# Two helices against a greasy, acid-edged groove: designing a binder for an MIP18 family-like protein

The target is an MIP18 family-like domain-containing protein from Pseudomonadota, possibly one domain of it. The site combines two kinds of surface. Met25, Ile27, Pro29, Pro64, Ala65 and Pro81 offer greasy patches, and Tyr68 and Tyr79 add broad aromatic faces. Among them sit the acids Glu30, Glu67 and Glu71, and the polar Asn75. A binder has to cover the greasy parts without leaving the polar groups unsatisfied, on a surface where a side chain that is too large may have nowhere to go.

Target sequence: MIRAEAMSEPENATVCDSIRDALRMIIDPELGRNIVDLGLIYDVSVEDGGIAHVTMTTTTKGCPASEYLKEAVRNCVWYVPGVEYAEVRLTYEPAWTPDMMAG

The binder is a small helical protein, and its first and third helices face the target. Helix 1 supplies most of the contacts, running from Tyr3 near the target's Pro81 to Met25 near its Pro29 and Glu30. Helix 3 lies alongside, with Arg61 and Phe62 at the target's Tyr79, Lys65 at Asn75 and Phe69 at Tyr68.

Starting binder sequence: SSYEKMVKLVRFYNYLLYIFVVLLMDEEVTVEEVEELYYEFLDLLDEFGREYGIDEDDVERFKNKLKDFYESAREAVEEREKERANQ

This is the structural model for those sequences.
């Protein structure tokens, strides 16, 4: 959603920040750290009408943790103020690497 | 407020799922263990809802989410049990 991000108003940017803050409560069961600090959230955008789009990954493909993490993200985003609908996409392109961890 | 109660419910539910996934990472986990945890977590959701005065419809919605997660998890563990038996 490049166009939506490029046209975001301060209000949408604030909702995106709130989404990232909420996602920090979600802990990766393999590494024991929150998924935002691990760099597992590749993109967060909000369209007009409160349609949130989250693109995420997991550290290991095809494990039980990936299903949990995707559901946990969706649940959190649905209840962020300003979000009317949440779409969560899991991708492994690019593959996650430890260099993606935030400092 | 109603929003604060929903945030509490979401945090609690995600914590329960975290525990569930930790169990599922044990390669020797059994279907029986997954089922026991599922029923325990249903009770915990009901107790949490009563404790914090959460709308019963909201609690029921999350119990349905847990059921969907459980059914997927149970199927995966059944396949792992079959693979272990074939080794």

Structures and outcomes alike are computed, not measured. Each design is compared with the template, the best design so far, which at first is the starting binder.

## Around Glu71 and Pro64

The first design carries Y13R, in the middle of helix 1. It scores below the template. Tyr13 of the template hydrogen-bonds to the target's Glu71; with arginine, the binder is no longer placed reliably on the target, so no replacement contact can be read. An opposite charge facing a glutamate looks attractive on paper, but it probably does not make up for the aromatic ring that is lost. The template stays as it was.

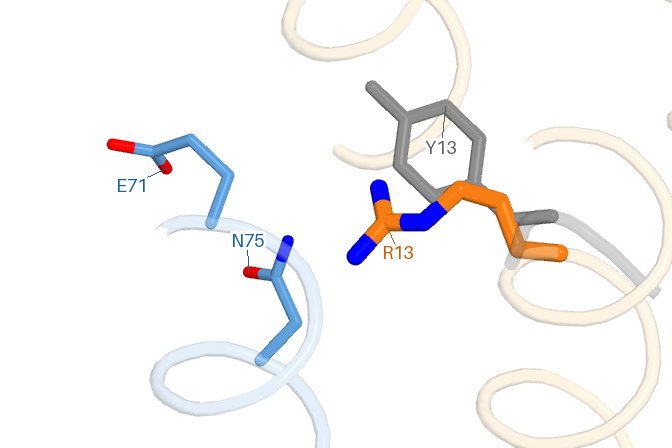
Close-up of Y13R with the target's Glu71 and Asn75; the old side chain is gray, the new one orange and the target blue. In every panel, a dashed line is a polar contact in that particular model; the text follows the consensus of the predictions, so the two can differ.

Further along helix 1, the next design makes the change L24D. It scores level with the template. Leucine rests against the target's Pro64, whereas aspartate makes only slight contact there, and the binder's neighboring Met25 loses its packing on Pro29. The even score suggests that the leucine contributes little, since a small charged residue can stand in for it. The template is kept.

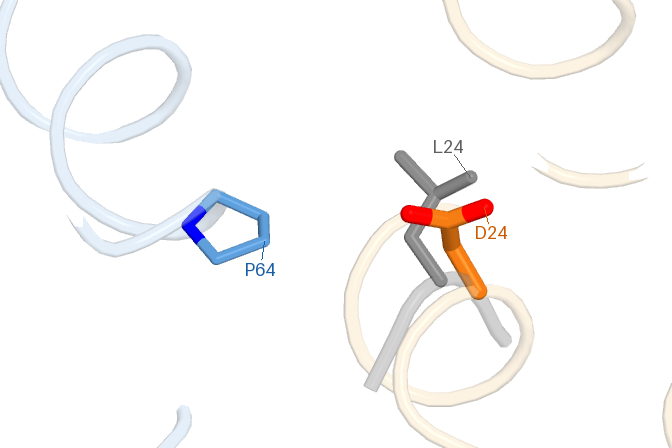
Close-up of L24D beside the target's Pro64.

Four changes come together in the next design: M6Q, Y13F and L17I on helix 1, and K65H on helix 3. It is predicted to bind worse than the template. In the template, Met6 packs on the target's Tyr79, Tyr13 hydrogen-bonds to Glu71, Leu17 packs on Tyr68 and Glu71, and Lys65 both packs on and hydrogen-bonds to Asn75. The new complex has no dependable arrangement in which to look for these contacts. Y13F does remove a hydroxyl that could pair with the glutamate, but the blame cannot be divided among the four. The template is unchanged.

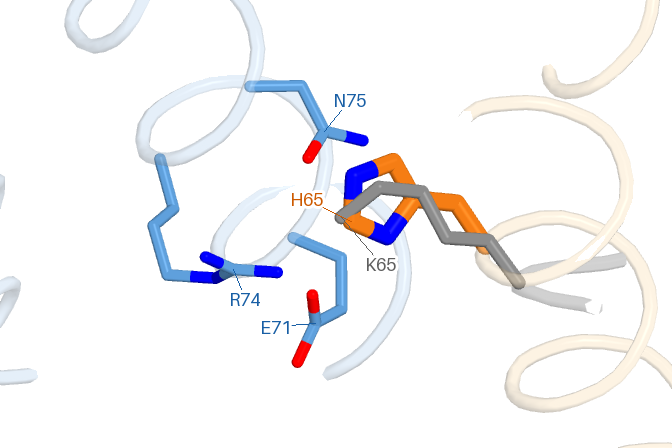
Close-up of K65H with the target's Glu71, Arg74 and Asn75.

## Tyr68, Asn75 and their neighbors

On helix 3, K65R is paired with F69Y. This design comes out about even with the template. Arg65 keeps the hydrogen bond to the target's Asn75 but gives up the packing there, and it sits close to Arg74, a like charge. Tyr69 touches Pro64, Tyr68 and Glu71 only lightly, where Phe69 packs firmly on Tyr68. The retained hydrogen bond may offset some of these losses, though the pair cannot be separated. The template does not move.

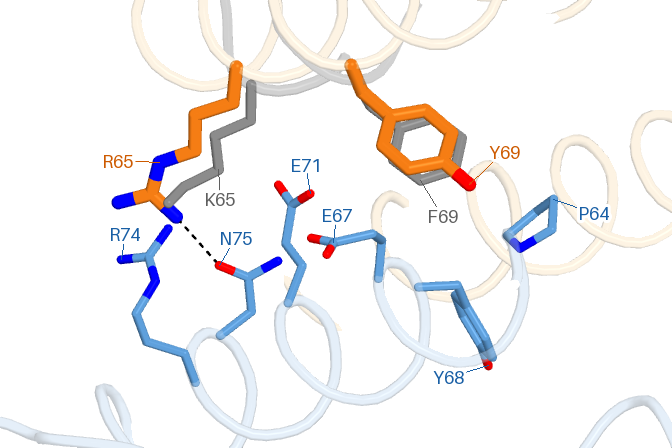
Close-up of K65R and F69Y with the target's Pro64, Glu67, Tyr68, Glu71, Arg74 and Asn75.

Y18L trades an aromatic residue on helix 1 for a smaller aliphatic one. The score barely shifts from the template's. Tyr18 packs on the target's Ile27, Pro29 and Tyr68; Leu18 keeps the last two and loses Ile27. Greasy contact with the proline and the tyrosine is probably most of what this position needs, and leucine still provides it. With no gain, the template stays.

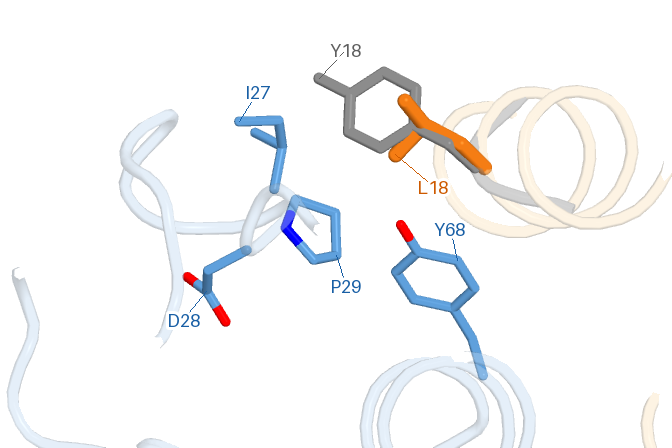
Close-up of Y18L with the target's Ile27, Asp28, Pro29 and Tyr68.

The next design joins N14H on helix 1 to F69Y on helix 3. It ranks below the template. Asn14 packs on the target's Ala72 and Phe69 on Tyr68, and neither contact can be traced in the new complex, whose placement is uncertain. F69Y also appears in the level-scoring design with K65R, so the bulkier histidine beside a small alanine is the likelier problem, but no design tests it alone. The template carries on.

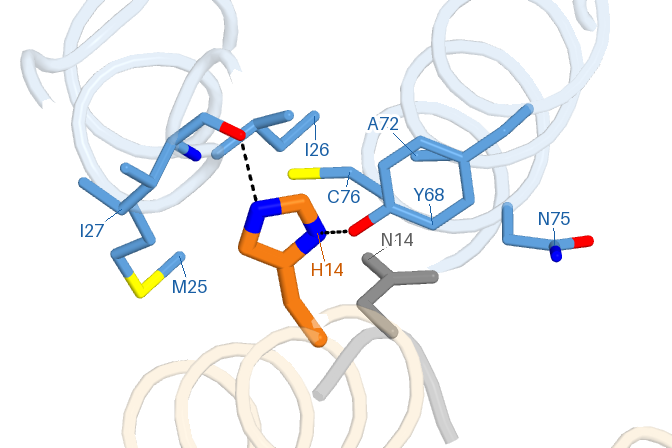
Close-up of N14H with the target's Met25, Ile26, Ile27, Tyr68, Ala72, Asn75 and Cys76.

## The target's Met25 and the Pro64 patch

R11A and L24A trim two helix 1 side chains to alanine. The trimmed design is predicted to bind about as well as the template. Arg11 packs on the target's Met25 and Leu24 on its Pro64, and neither alanine holds a lasting contact. The simplest reading is that both side chains touch the target without adding much, which agrees with the even result for L24D. The template remains the same.

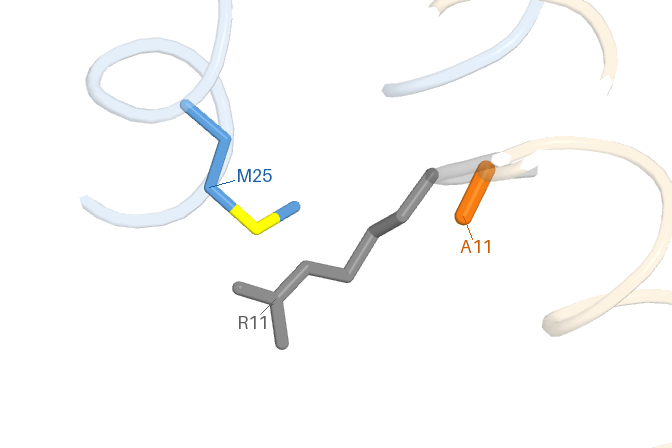
Close-up of R11A beside the target's Met25.

On helix 3, A73M puts a long, flexible side chain where a small one had no lasting contact with the target. This design scores above the template. Met73 packs on Pro64, and elsewhere the binder's Asn14 gains a hydrogen bond to the target's Asn75. Covering an exposed proline with a greasy side chain is a plausible source of the gain. A73M joins the template.

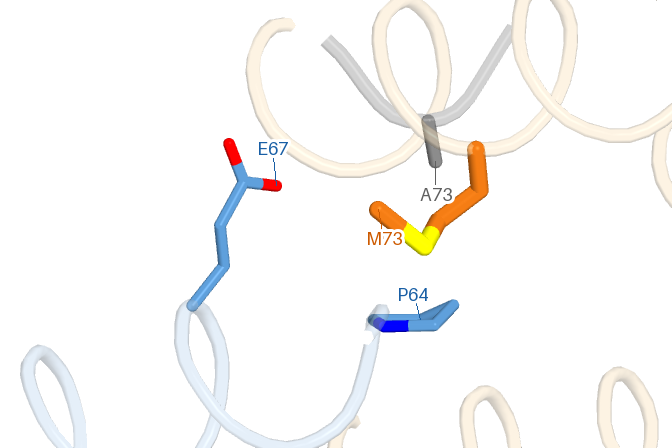
Close-up of A73M with the target's Pro64 and Glu67.

## The Tyr79 end

Near the start of helix 1, M6L and V10L exchange one aliphatic side chain for another. The design scores below the template. Met6 packs on the target's Tyr79, and Val10 on Asn75 and Tyr79; after the changes, the prediction no longer settles on a trustworthy pose. Since greasiness is kept, shape is the likelier issue, but the two changes are not separated. The template keeps Met6 and Val10.

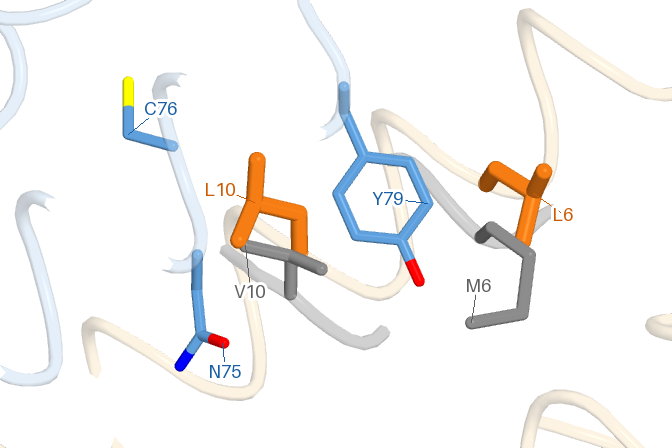
Close-up of V10L and M6L with the target's Asn75, Cys76 and Tyr79.

Y3H swaps one ring for a smaller, more polar one at the same end of the helix. It is predicted to bind better than the template. Tyr3 hydrogen-bonds to the backbone of the target's Tyr79 and packs on Tyr79 and Pro81; His3 keeps the packing and loses the hydrogen bond. The contacts alone therefore do not account for the improvement. His3 enters the template.

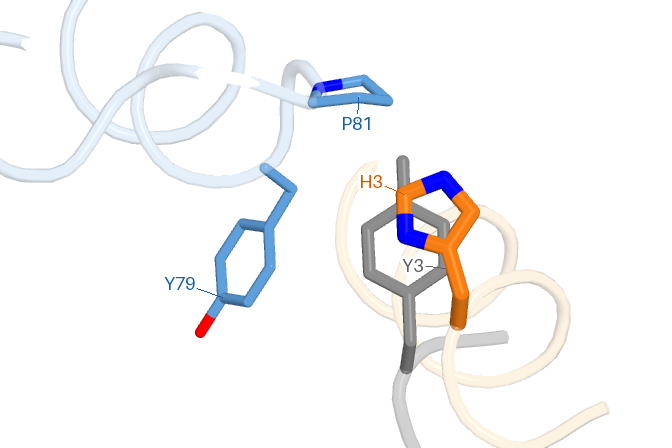
Close-up of Y3H with the target's Tyr79 and Pro81.

## The middle of helix 1 against Tyr68

L17W places the largest natural side chain at the center of helix 1. The design falls far below the template. Leu17 packs on the target's Tyr68 and Glu71, while the tryptophan design has no credible pose from which to read contacts. The likely reason is size: the space beside Tyr68 may not admit so large a ring system. Leu17 remains in the template.

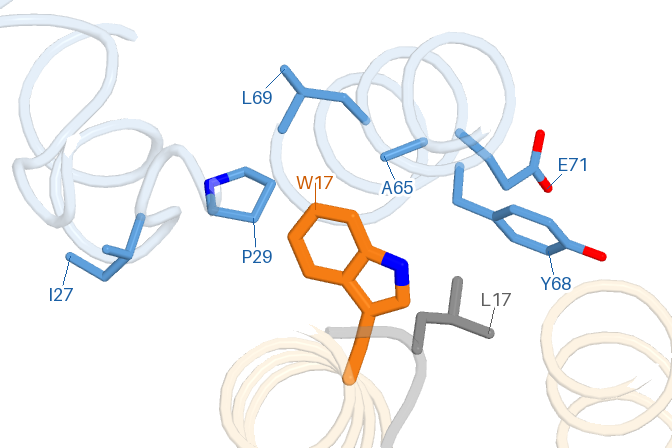
Close-up of L17W with the target's Ile27, Pro29, Ala65, Tyr68, Leu69 and Glu71.

One turn further on, V21A removes bulk instead. This design scores above the template. Val21 packs on the target's Pro29, Pro64, Ala65 and Tyr68, whereas Ala21 touches only Pro29 and Tyr68. Fewer contacts with a better score suggest that the valine was crowded, and that the smaller residue lets the helix sit more comfortably. The template now has Ala21.

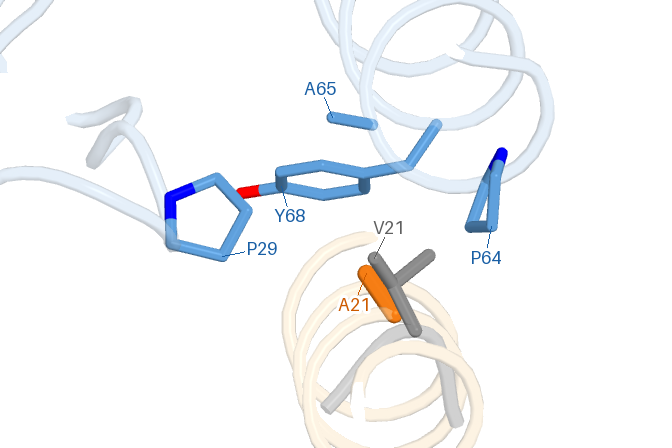
Close-up of V21A with the target's Pro29, Pro64, Ala65 and Tyr68.

Another set of four follows: K8A, Y15G and L17T on helix 1, with S72K on helix 3. Together they are predicted to improve on the template. Positions 8 and 15 have no lasting target contact before or after. Thr17 keeps the packing on Tyr68 but drops Glu71, and Lys72, where serine touched nothing, forms a salt bridge with the target's Glu67. That pairing of opposite charges is the clearest new interaction, though the gain belongs to the set. All four changes are carried forward.

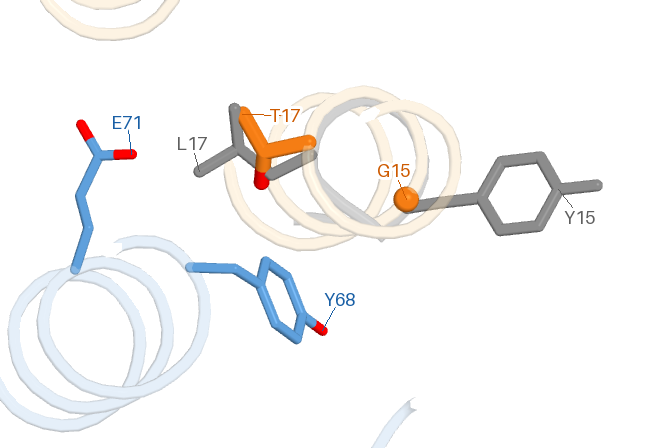
Close-up of L17T and Y15G with the target's Tyr68 and Glu71.

## Pro64 and Cys63

L24A returns, this time with A76S on helix 3. The design scores above the template. Ala24 still packs on the target's Pro64, and Ser76 reaches Cys63, which Ala76 did not. Around them, the binder's Met25 adds packing on Pro64, Lys72 packs on Glu67, and Met73 exchanges Glu67 for Cys63, while Phe69 loses its contact with Glu67. A closer fit around Pro64 and Cys63 may explain the result, but the two changes share the credit. Both enter the template.

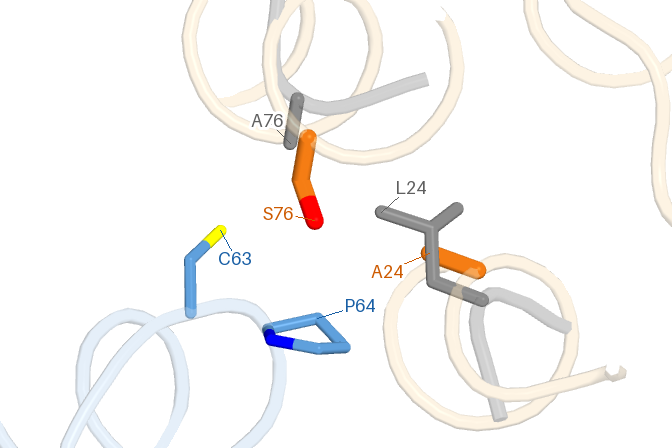
Close-up of L24A and A76S with the target's Cys63 and Pro64.

T17I and A21V put bulk back on helix 1, accompanied by D57K and R84K on helix 3. This design drops far below the template. Ile17 packs on the target's Tyr68 and Glu71, and Val21 on Pro29, Pro64 and Tyr68, so both touch more than the residues they replace. Met73 and Ser76, however, lose Cys63. Positions 57 and 84 have no lasting target contact in either version. Crowding along helix 1 could push helix 3 away from Cys63, but four changes arrive at once and the cause stays open. The template is retained.

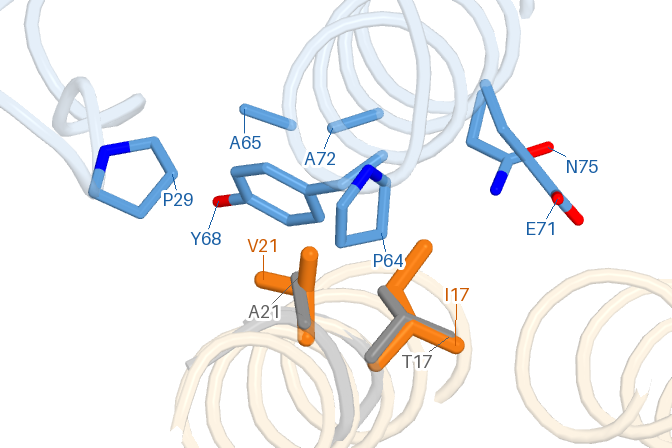
Close-up of A21V and T17I with the target's Pro29, Pro64, Ala65, Tyr68, Glu71, Ala72 and Asn75.

## Pro29 and the Glu30 edge

M25K introduces a positive charge at the far end of the helix 1 contact surface. It is predicted to bind worse than the template. The binder's Met25 packs on the target's Pro29 and Pro64; Lys25 keeps Pro64 and replaces the packing on Pro29 with a hydrogen bond to that residue's backbone. The exchange probably costs greasy contact that the polar one does not repay. The template holds on to Met25.

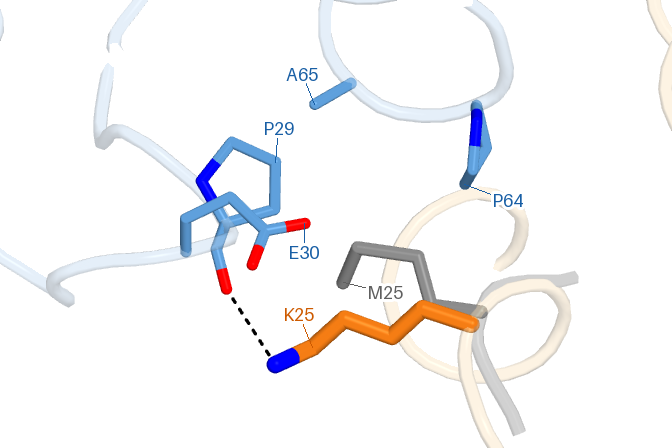
Close-up of M25K with the target's Pro29, Glu30, Pro64 and Ala65.

M25H tries a polar ring at the same position. The design scores far below the template. His25 hydrogen-bonds to the target's Glu30 and packs on Glu30 and Ala65, leaving both prolines uncovered. Nearby, Phe69 gains contact with Glu67 as Lys72 loses its packing there. As with lysine, a new polar contact does not appear to compensate for lost packing on proline. The template is not altered.

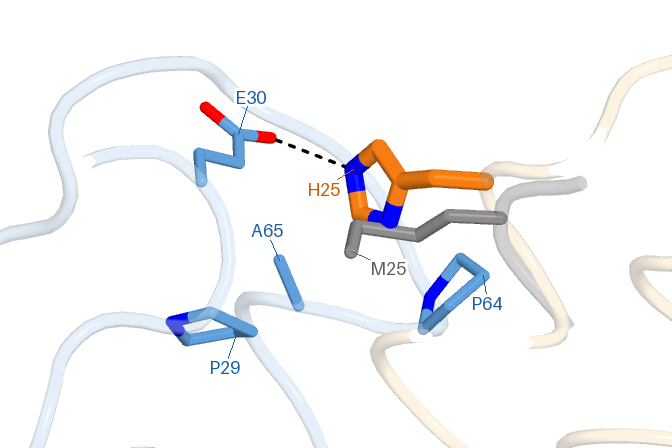
Close-up of M25H with the target's Pro29, Glu30, Pro64 and Ala65.

The best design overall is therefore the template that came out of L24A with A76S. It also carries Y3H, K8A, Y15G, L17T, V21A, S72K and A73M, and it scores far above the starting binder, with a confidently predicted interface.

Final binder sequence: SSHEKMVALVRFYNGLTYIFAVLAMDEEVTVEEVEELYYEFLDLLDEFGREYGIDEDDVERFKNKLKDFYEKMRESVEEREKERANQ

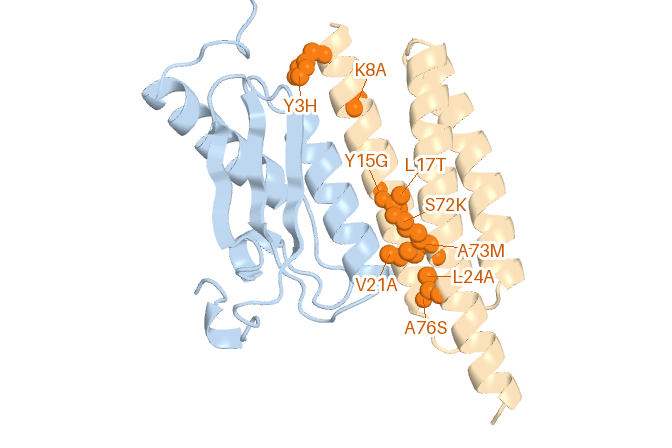
The whole final complex, target pale blue and binder pale orange, with the side chains that differ from the start shown as orange spheres.

## What this target wants from a binder

The predictions favor a helix 1 that is greasy at its ends and slim in its middle. At the Tyr79 end, Met6 and Val10 are worth keeping, since even the conservative leucine pair scores lower. Histidine is favored over tyrosine at position 3, for reasons the contacts do not show. Tyr13 suits Glu71: arginine scores worse, and so does a set that includes phenylalanine. Asn14 fits beside Ala72 and Asn75, and histidine there is doubtful, though tested only in company.

At position 17, threonine belongs to a winning set and tryptophan is strongly disfavored. Alanine is favored at 21, and the return of bulk at both positions accompanies a large loss, though not in isolation. Position 18 needs a greasy side chain, with tyrosine and leucine about equal. Position 24 is forgiving, and alanine is enough. Position 25 calls for methionine against Pro29 and Pro64, since lysine and histidine both score lower despite their new hydrogen bonds.

From helix 3, the site favors a methionine at 73 to cover Pro64. Lysine at 72, facing Glu67, and serine at 76, near Cys63, are promising but come from combined changes. Lys65 hydrogen-bonds to Asn75, and arginine seems tolerable there. Phe69 supplies packing on Tyr68, and tyrosine brings no gain in either pairing.

The main things to avoid are large side chains facing Tyr68 from the middle of helix 1, and polar replacements where the target presents proline to Met25. A new hydrogen bond or a longer list of contacts is not, by itself, a sign of a better design here.